Student: The target is YigI, a bacterial medium/long-chain acyl-CoA thioesterase. Where does our 77-residue minibinder sit on it?

Target: MDQLSLESRIRQSFDRQSLMRTLGAELVSVGDGEVHIRLPAAPHIAQQHGFAHAGAIASIADSACGYACLSRMGASDAVLSVEFKINLMAPATGSAFLAVGKVLRAGRTISVATAEVFAESEDAEPRCIAIMQATMMRVEARGGLSG

Starting binder: DLPRIIIRNMVYALEKGHVYSIKLRNYTDEDAQVFLNRAMAAFEELMKELTVTIEVEKTPKPGGNDFRVRVTSKKKN

Tutor: The binder's first strand pairs with the target strand carrying V28 and V30, while its first helix reaches the target's acidic E34, E120 and E125. All structures and binding effects here are computed predictions, not measurements.

Student: Does the first step, G17L/R70L, hold the target more firmly?

Tutor: No, far less firmly, by prediction. Binder G17 grazed target Q3, and binder R70 formed a salt bridge with target E7. The variant cannot be placed reliably. Loop crowding or the lost charge could be responsible.

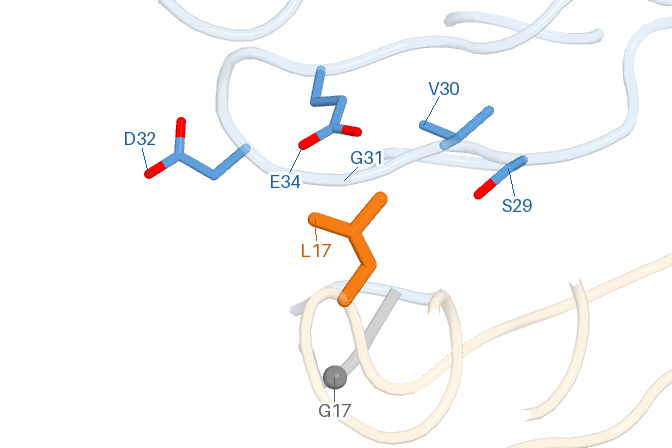
G17L overlaid on the earlier pose, with the old residue gray, the new orange, and target S29 to D32 and E34 blue. Throughout, dashed lines are the polar contacts of just the one model drawn; the discussion ignores those that don't recur across predictions.

Student: What is the net effect of R8G/A32L?

Tutor: A large predicted loss, with a different pose. Binder R8 paired with target E125, whereas glycine makes no lasting contact and may loosen the first helix. Binder position 32, in the second helix, has no stable contact either way, but could share the blame.

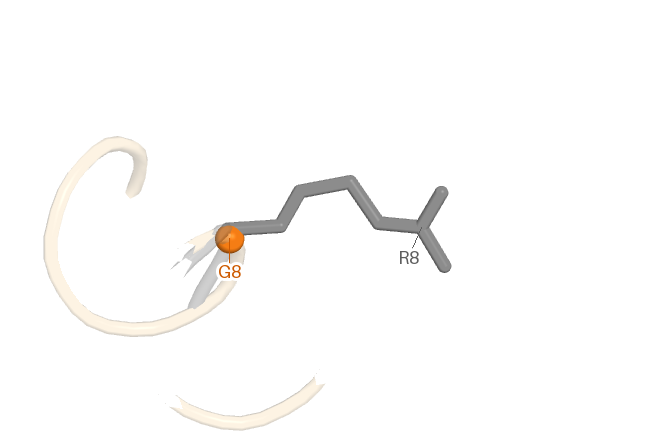
R8G, with the old binder overlaid on the new pose.

Student: Verdict on G17Y?

Tutor: Strongly detrimental in the prediction. Glycine's light touch on target Q3 gives way to an uncertain pose. Both bulky replacements accompany failure, suggesting this loop needs glycine's small size or flexibility.

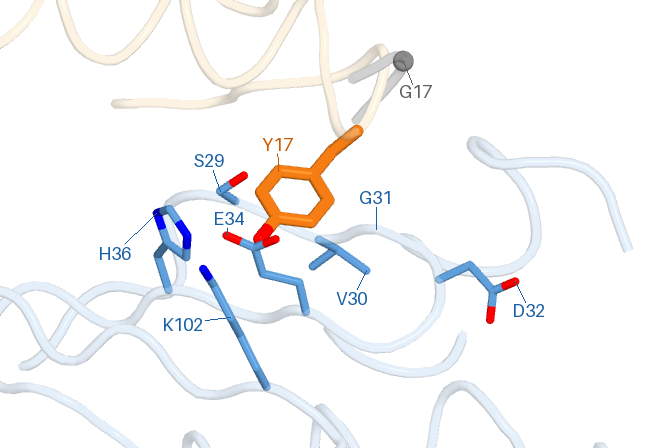
G17Y overlaid on the earlier pose, near target S29 to D32, E34 and H36.

Student: Does A13K impair binding?

Tutor: Yes, predicted binding falls sharply. Binder A13, in the first helix, just brushed target S29; with lysine, no dependable pose emerges. A long, charged side chain may not fit there.

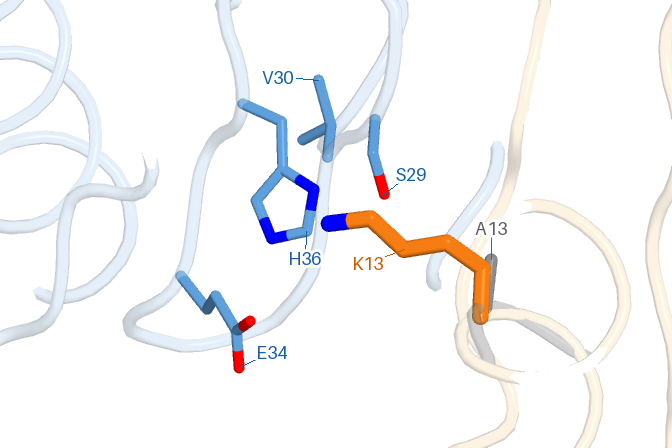
A13K overlaid on the earlier pose, near target S29, V30, E34 and H36.

Student: I'm curious whether H18F gives a firmer hold.

Tutor: Yes, a firmer one is predicted, and it becomes the current lead. Both rings lie against target V30, G31 and E34, and binder I22 gains contact with target R38. The less polar phenylalanine probably suits the carbon surfaces beneath this loop.

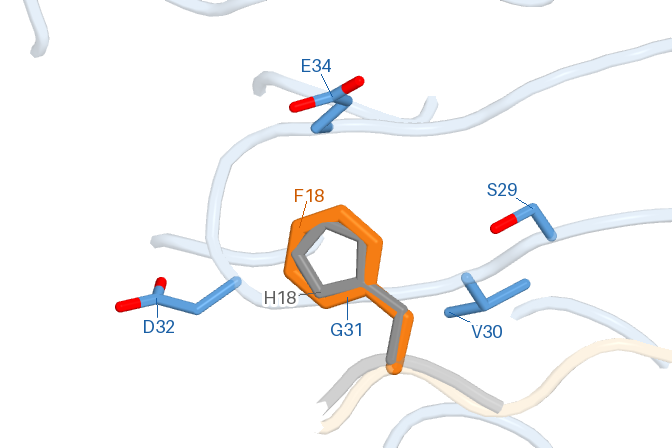
H18F beside target V30, G31 and E34.

Student: What does Y20N do overall?

Tutor: It brings a large predicted loss. Binder Y20, on the first strand, covered target V28 and S29; with asparagine, the binder's placement becomes uncertain. A small amide probably cannot replace that broad ring.

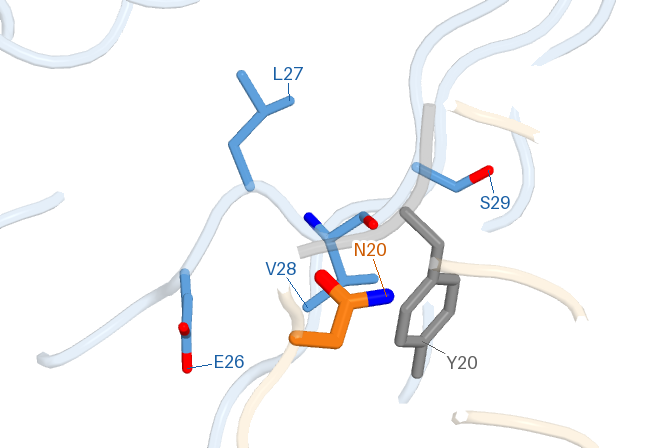
Y20N overlaid on the earlier pose, near target E26 to S29.

Student: Your verdict on F18G?

Tutor: Very detrimental, as modelled. The ring resting on target V30, G31 and E34 disappears, and no trustworthy pose remains. It likely anchors the binder's loop, which glycine may also make too mobile.

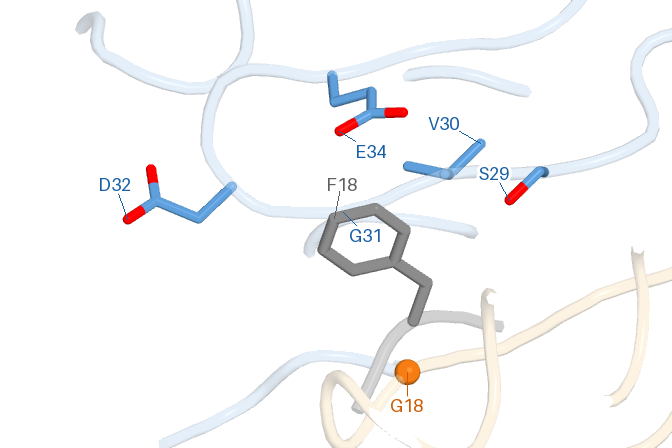
F18G overlaid on the earlier pose, near target V30, G31 and E34.

Student: Does Y20Q weaken binding?

Tutor: Yes, severely in the prediction. Glutamine keeps tyrosine's contact with target S29 but loses V28, suggesting that covering this valine matters. Binder R25 gains a salt bridge to target E26, but binder K23 loses its backbone hydrogen bond there, and packing against target E120 and R38 recedes.

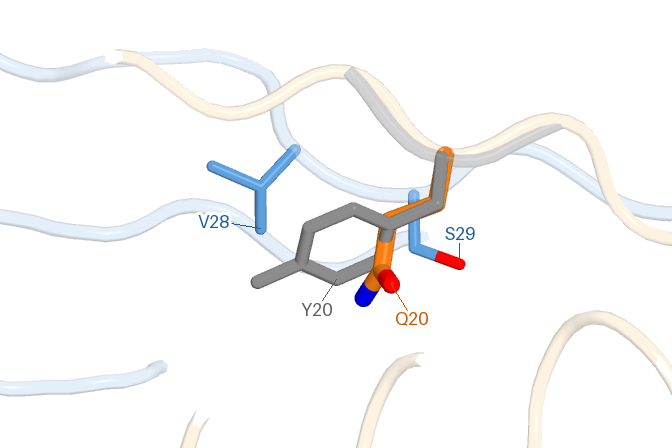
Y20Q beside target V28 and S29.

Student: Is the target held more firmly with L2M/M47E?

Tutor: Yes, predicted binding improves, so both join H18F in the current lead. Early in the first helix, binder L2 only skimmed target S95, E120 and E122; flexible methionine settles against target E120, S121 and E122. Binder I22 loses target R38. Position 47, in the binder's second helix, makes no persistent contact before or after. The new packing is a plausible cause, but neither edit is tested alone.

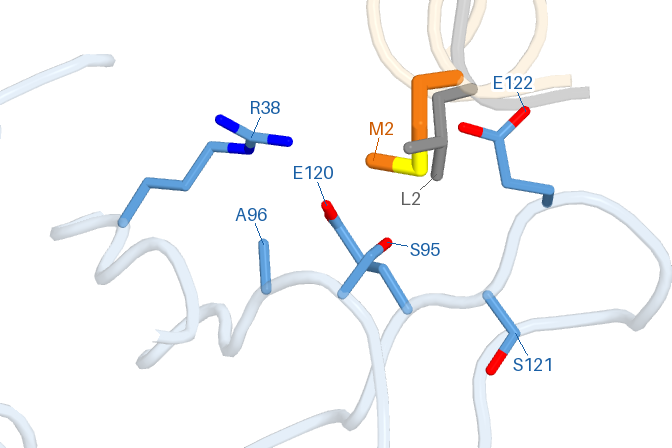
L2M beside target E120, S121 and E122.

Student: What is the net effect of F18Y?

Tutor: Essentially none is predicted, so F18 stays. Tyrosine keeps the contacts with target V30, G31 and E34 and adds a hydrogen bond to E34. That bond may only repay the cost of shedding water.

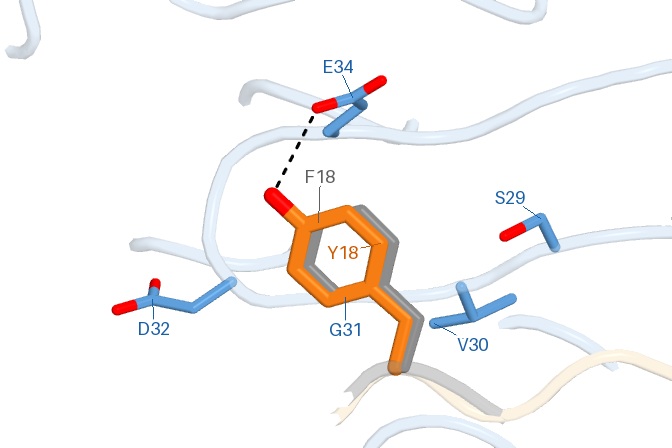
F18Y beside target V30, G31 and E34.

Student: Verdict on I5K?

Tutor: Detrimental, by prediction. Binder I5, in the first helix, leaned on target E120 and P126. Lysine instead hydrogen-bonds to the backbone of target S121 and A124, while binder M2 loses target E122. An acidic neighbourhood apparently does not guarantee a reward for positive charge.

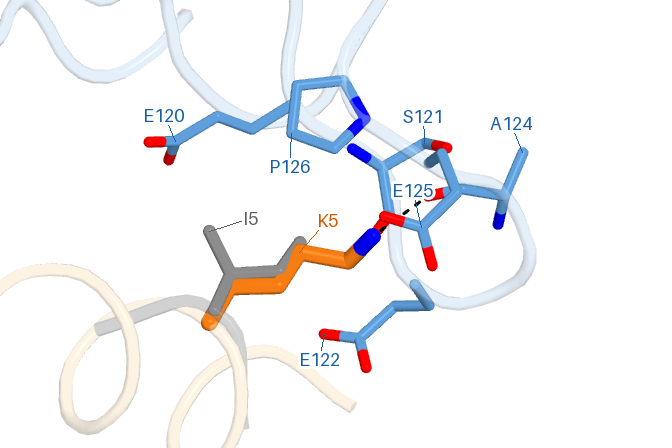
I5K among target E120, S121, A124 and P126.

Student: Does Y20I impair binding?

Tutor: Yes, modelled binding drops steeply. Isoleucine scarcely reaches target V28 and S29, which tyrosine covered, so hydrophobicity alone seems insufficient. Binder N9 gains a hydrogen bond to target E120, but binder K23 loses its bond to target E26, and binder R70 approaches the like-charged target R11.

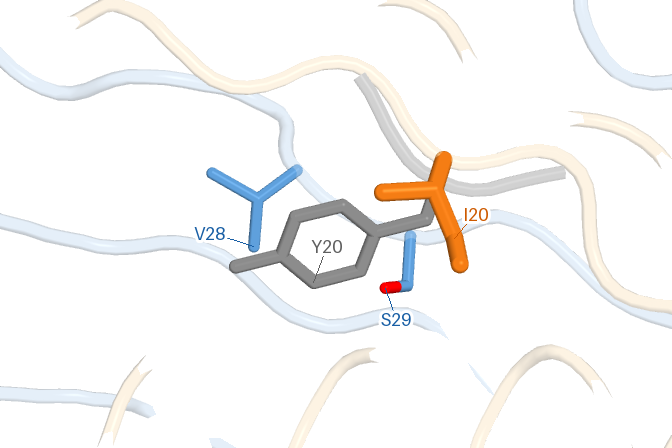
Y20I beside target V28 and S29.

Student: Would S21F grip more firmly than the current lead?

Tutor: No, the expected grip is far weaker. This strand position keeps its backbone hydrogen bond with target V28, and the ring adds contacts with target E7, R11, L27 and V28. Binder V19 also gains a bond to target S29. However, binder M2, I22 and K23 lose target E122, V28 and E26, respectively. The bulk may pry part of the strand away.

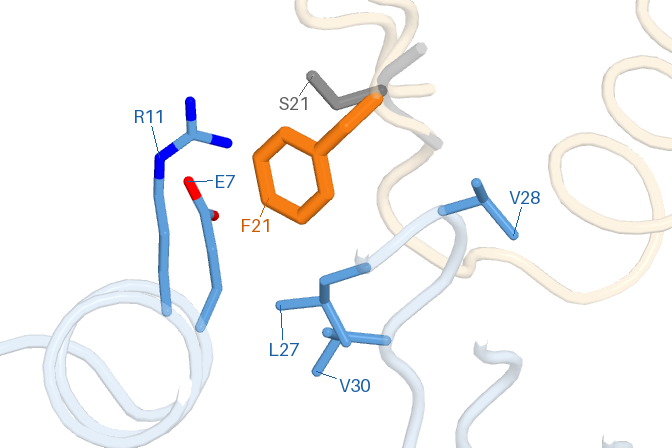
S21F among target E7, R11, L27 and V28.

Student: What does I5A do on balance?

Tutor: Predicted binding hardly changes, and I5 stays. Alanine gives up isoleucine's packing against target E120 and P126, only grazing E120 and E122. Binder D1 loses its bond to target E122, and binder R4 and R8 lose target E125. Possibly compensating, R8 pairs with target E120 and covers P126, while binder M2 reaches target A96.

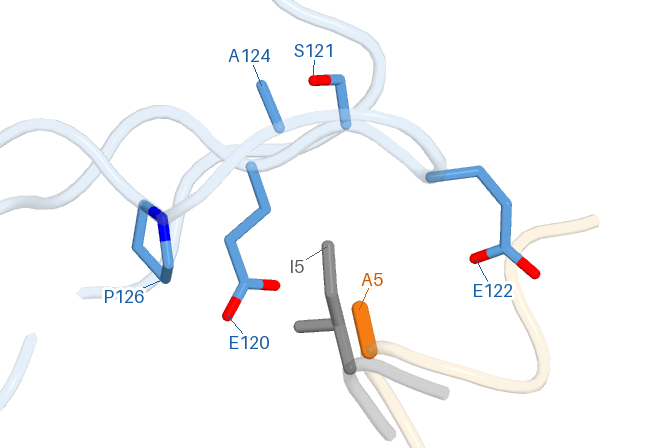
I5A near target E120, E122 and P126.

Student: How do you judge S21T?

Tutor: Neutral in the prediction, so S21 stays. Threonine retains the backbone bond with target V28 and adds contact with target R11, whose unfavorable proximity to binder R68 ends. Binder I22 and K23 lose target V28 and E26, perhaps cancelling those gains. Since S21F shares these losses, they cannot alone explain its result.

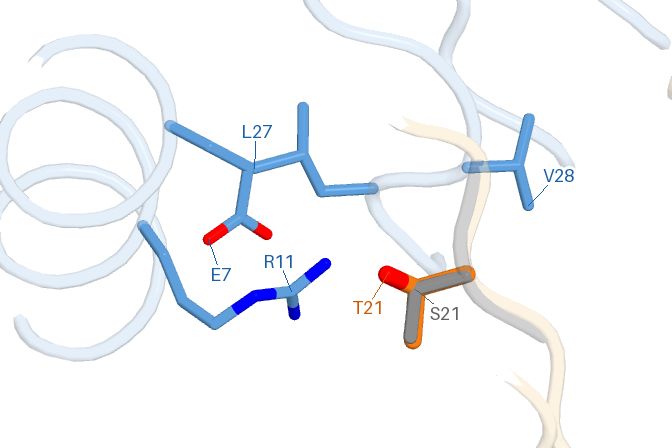
S21T beside target R11 and V28.

Student: Does Y12F hurt binding?

Tutor: Yes, binding is predicted to suffer. Binder Y12, in the first helix, hydrogen-bonded to target E34 and rested against E34 and H36. Phenylalanine keeps no regular contact, although binder K16 gains a salt bridge to target E34. The hydroxyl probably holds the ring in place.

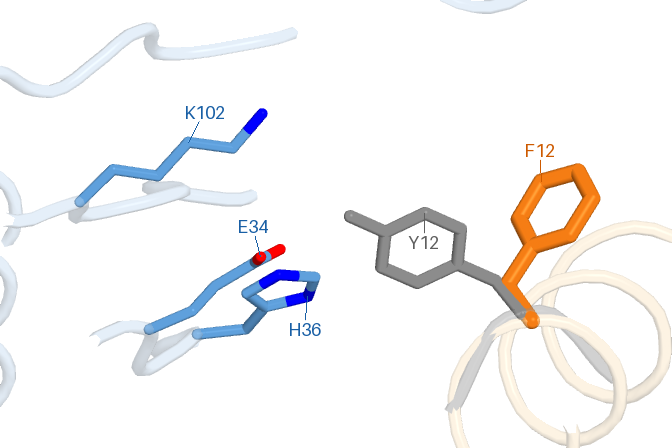
Y12F near target E34, H36 and K102.

Student: Does R8Q/N9T leave the target more firmly bound?

Tutor: No, less firmly, as computed. In the first helix, glutamine reduces binder R8's salt bridge with target E125 to a glancing contact. Binder N9 brushed target L98 and E120; threonine brushes only L98. The lost charge is a likely cause, though this step cannot separate the edits.

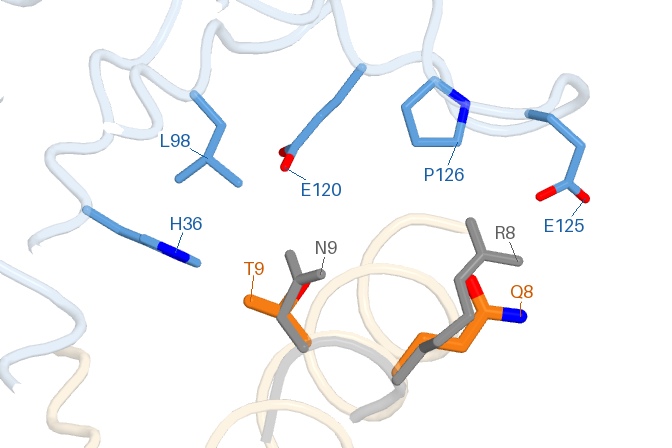
R8Q/N9T near target L98, E120 and E125.

Student: Which design comes out best?

Tutor: The one carrying L2M/H18F/M47E, predicted to bind far better than the start, with a confidently modelled interface: DMPRIIIRNMVYALEKGFVYSIKLRNYTDEDAQVFLNRAMAAFEELEKELTVTIEVEKTPKPGGNDFRVRVTSKKKN

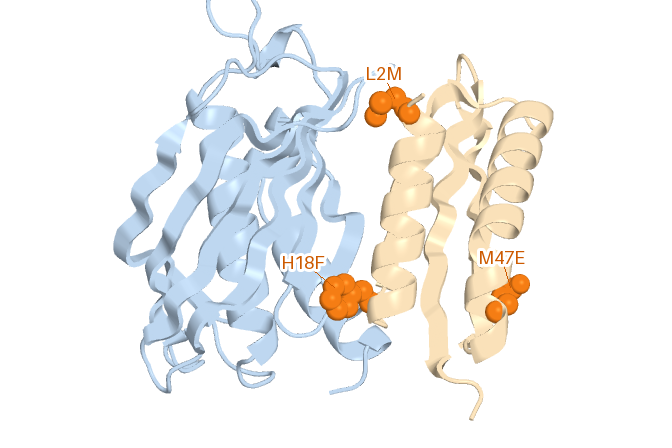
The final complex, with the target pale blue, the binder pale orange and the L2M/H18F/M47E side chains as orange spheres.

Student: So what does this target want from a binder?

Tutor: The predictions favor a strand whose V19 and S21 pair with the backbone of target V30 and V28, supported by aromatic rings. These are phenylalanine or tyrosine at binder position 18, binder Y20 over target V28 and S29, and binder Y12 with its hydroxyl on target E34.

Along the first helix, they favor isoleucine or alanine over lysine at binder position 5. Binder M2 near target E120 to E122, and binder R8 and R70 facing target glutamates, also look useful, though that evidence comes from paired edits.

They argue against large side chains at binder positions 13, 17 and 21, and against removing the rings at 18 and 20. Preserving this close fit appears to matter more than adding contacts.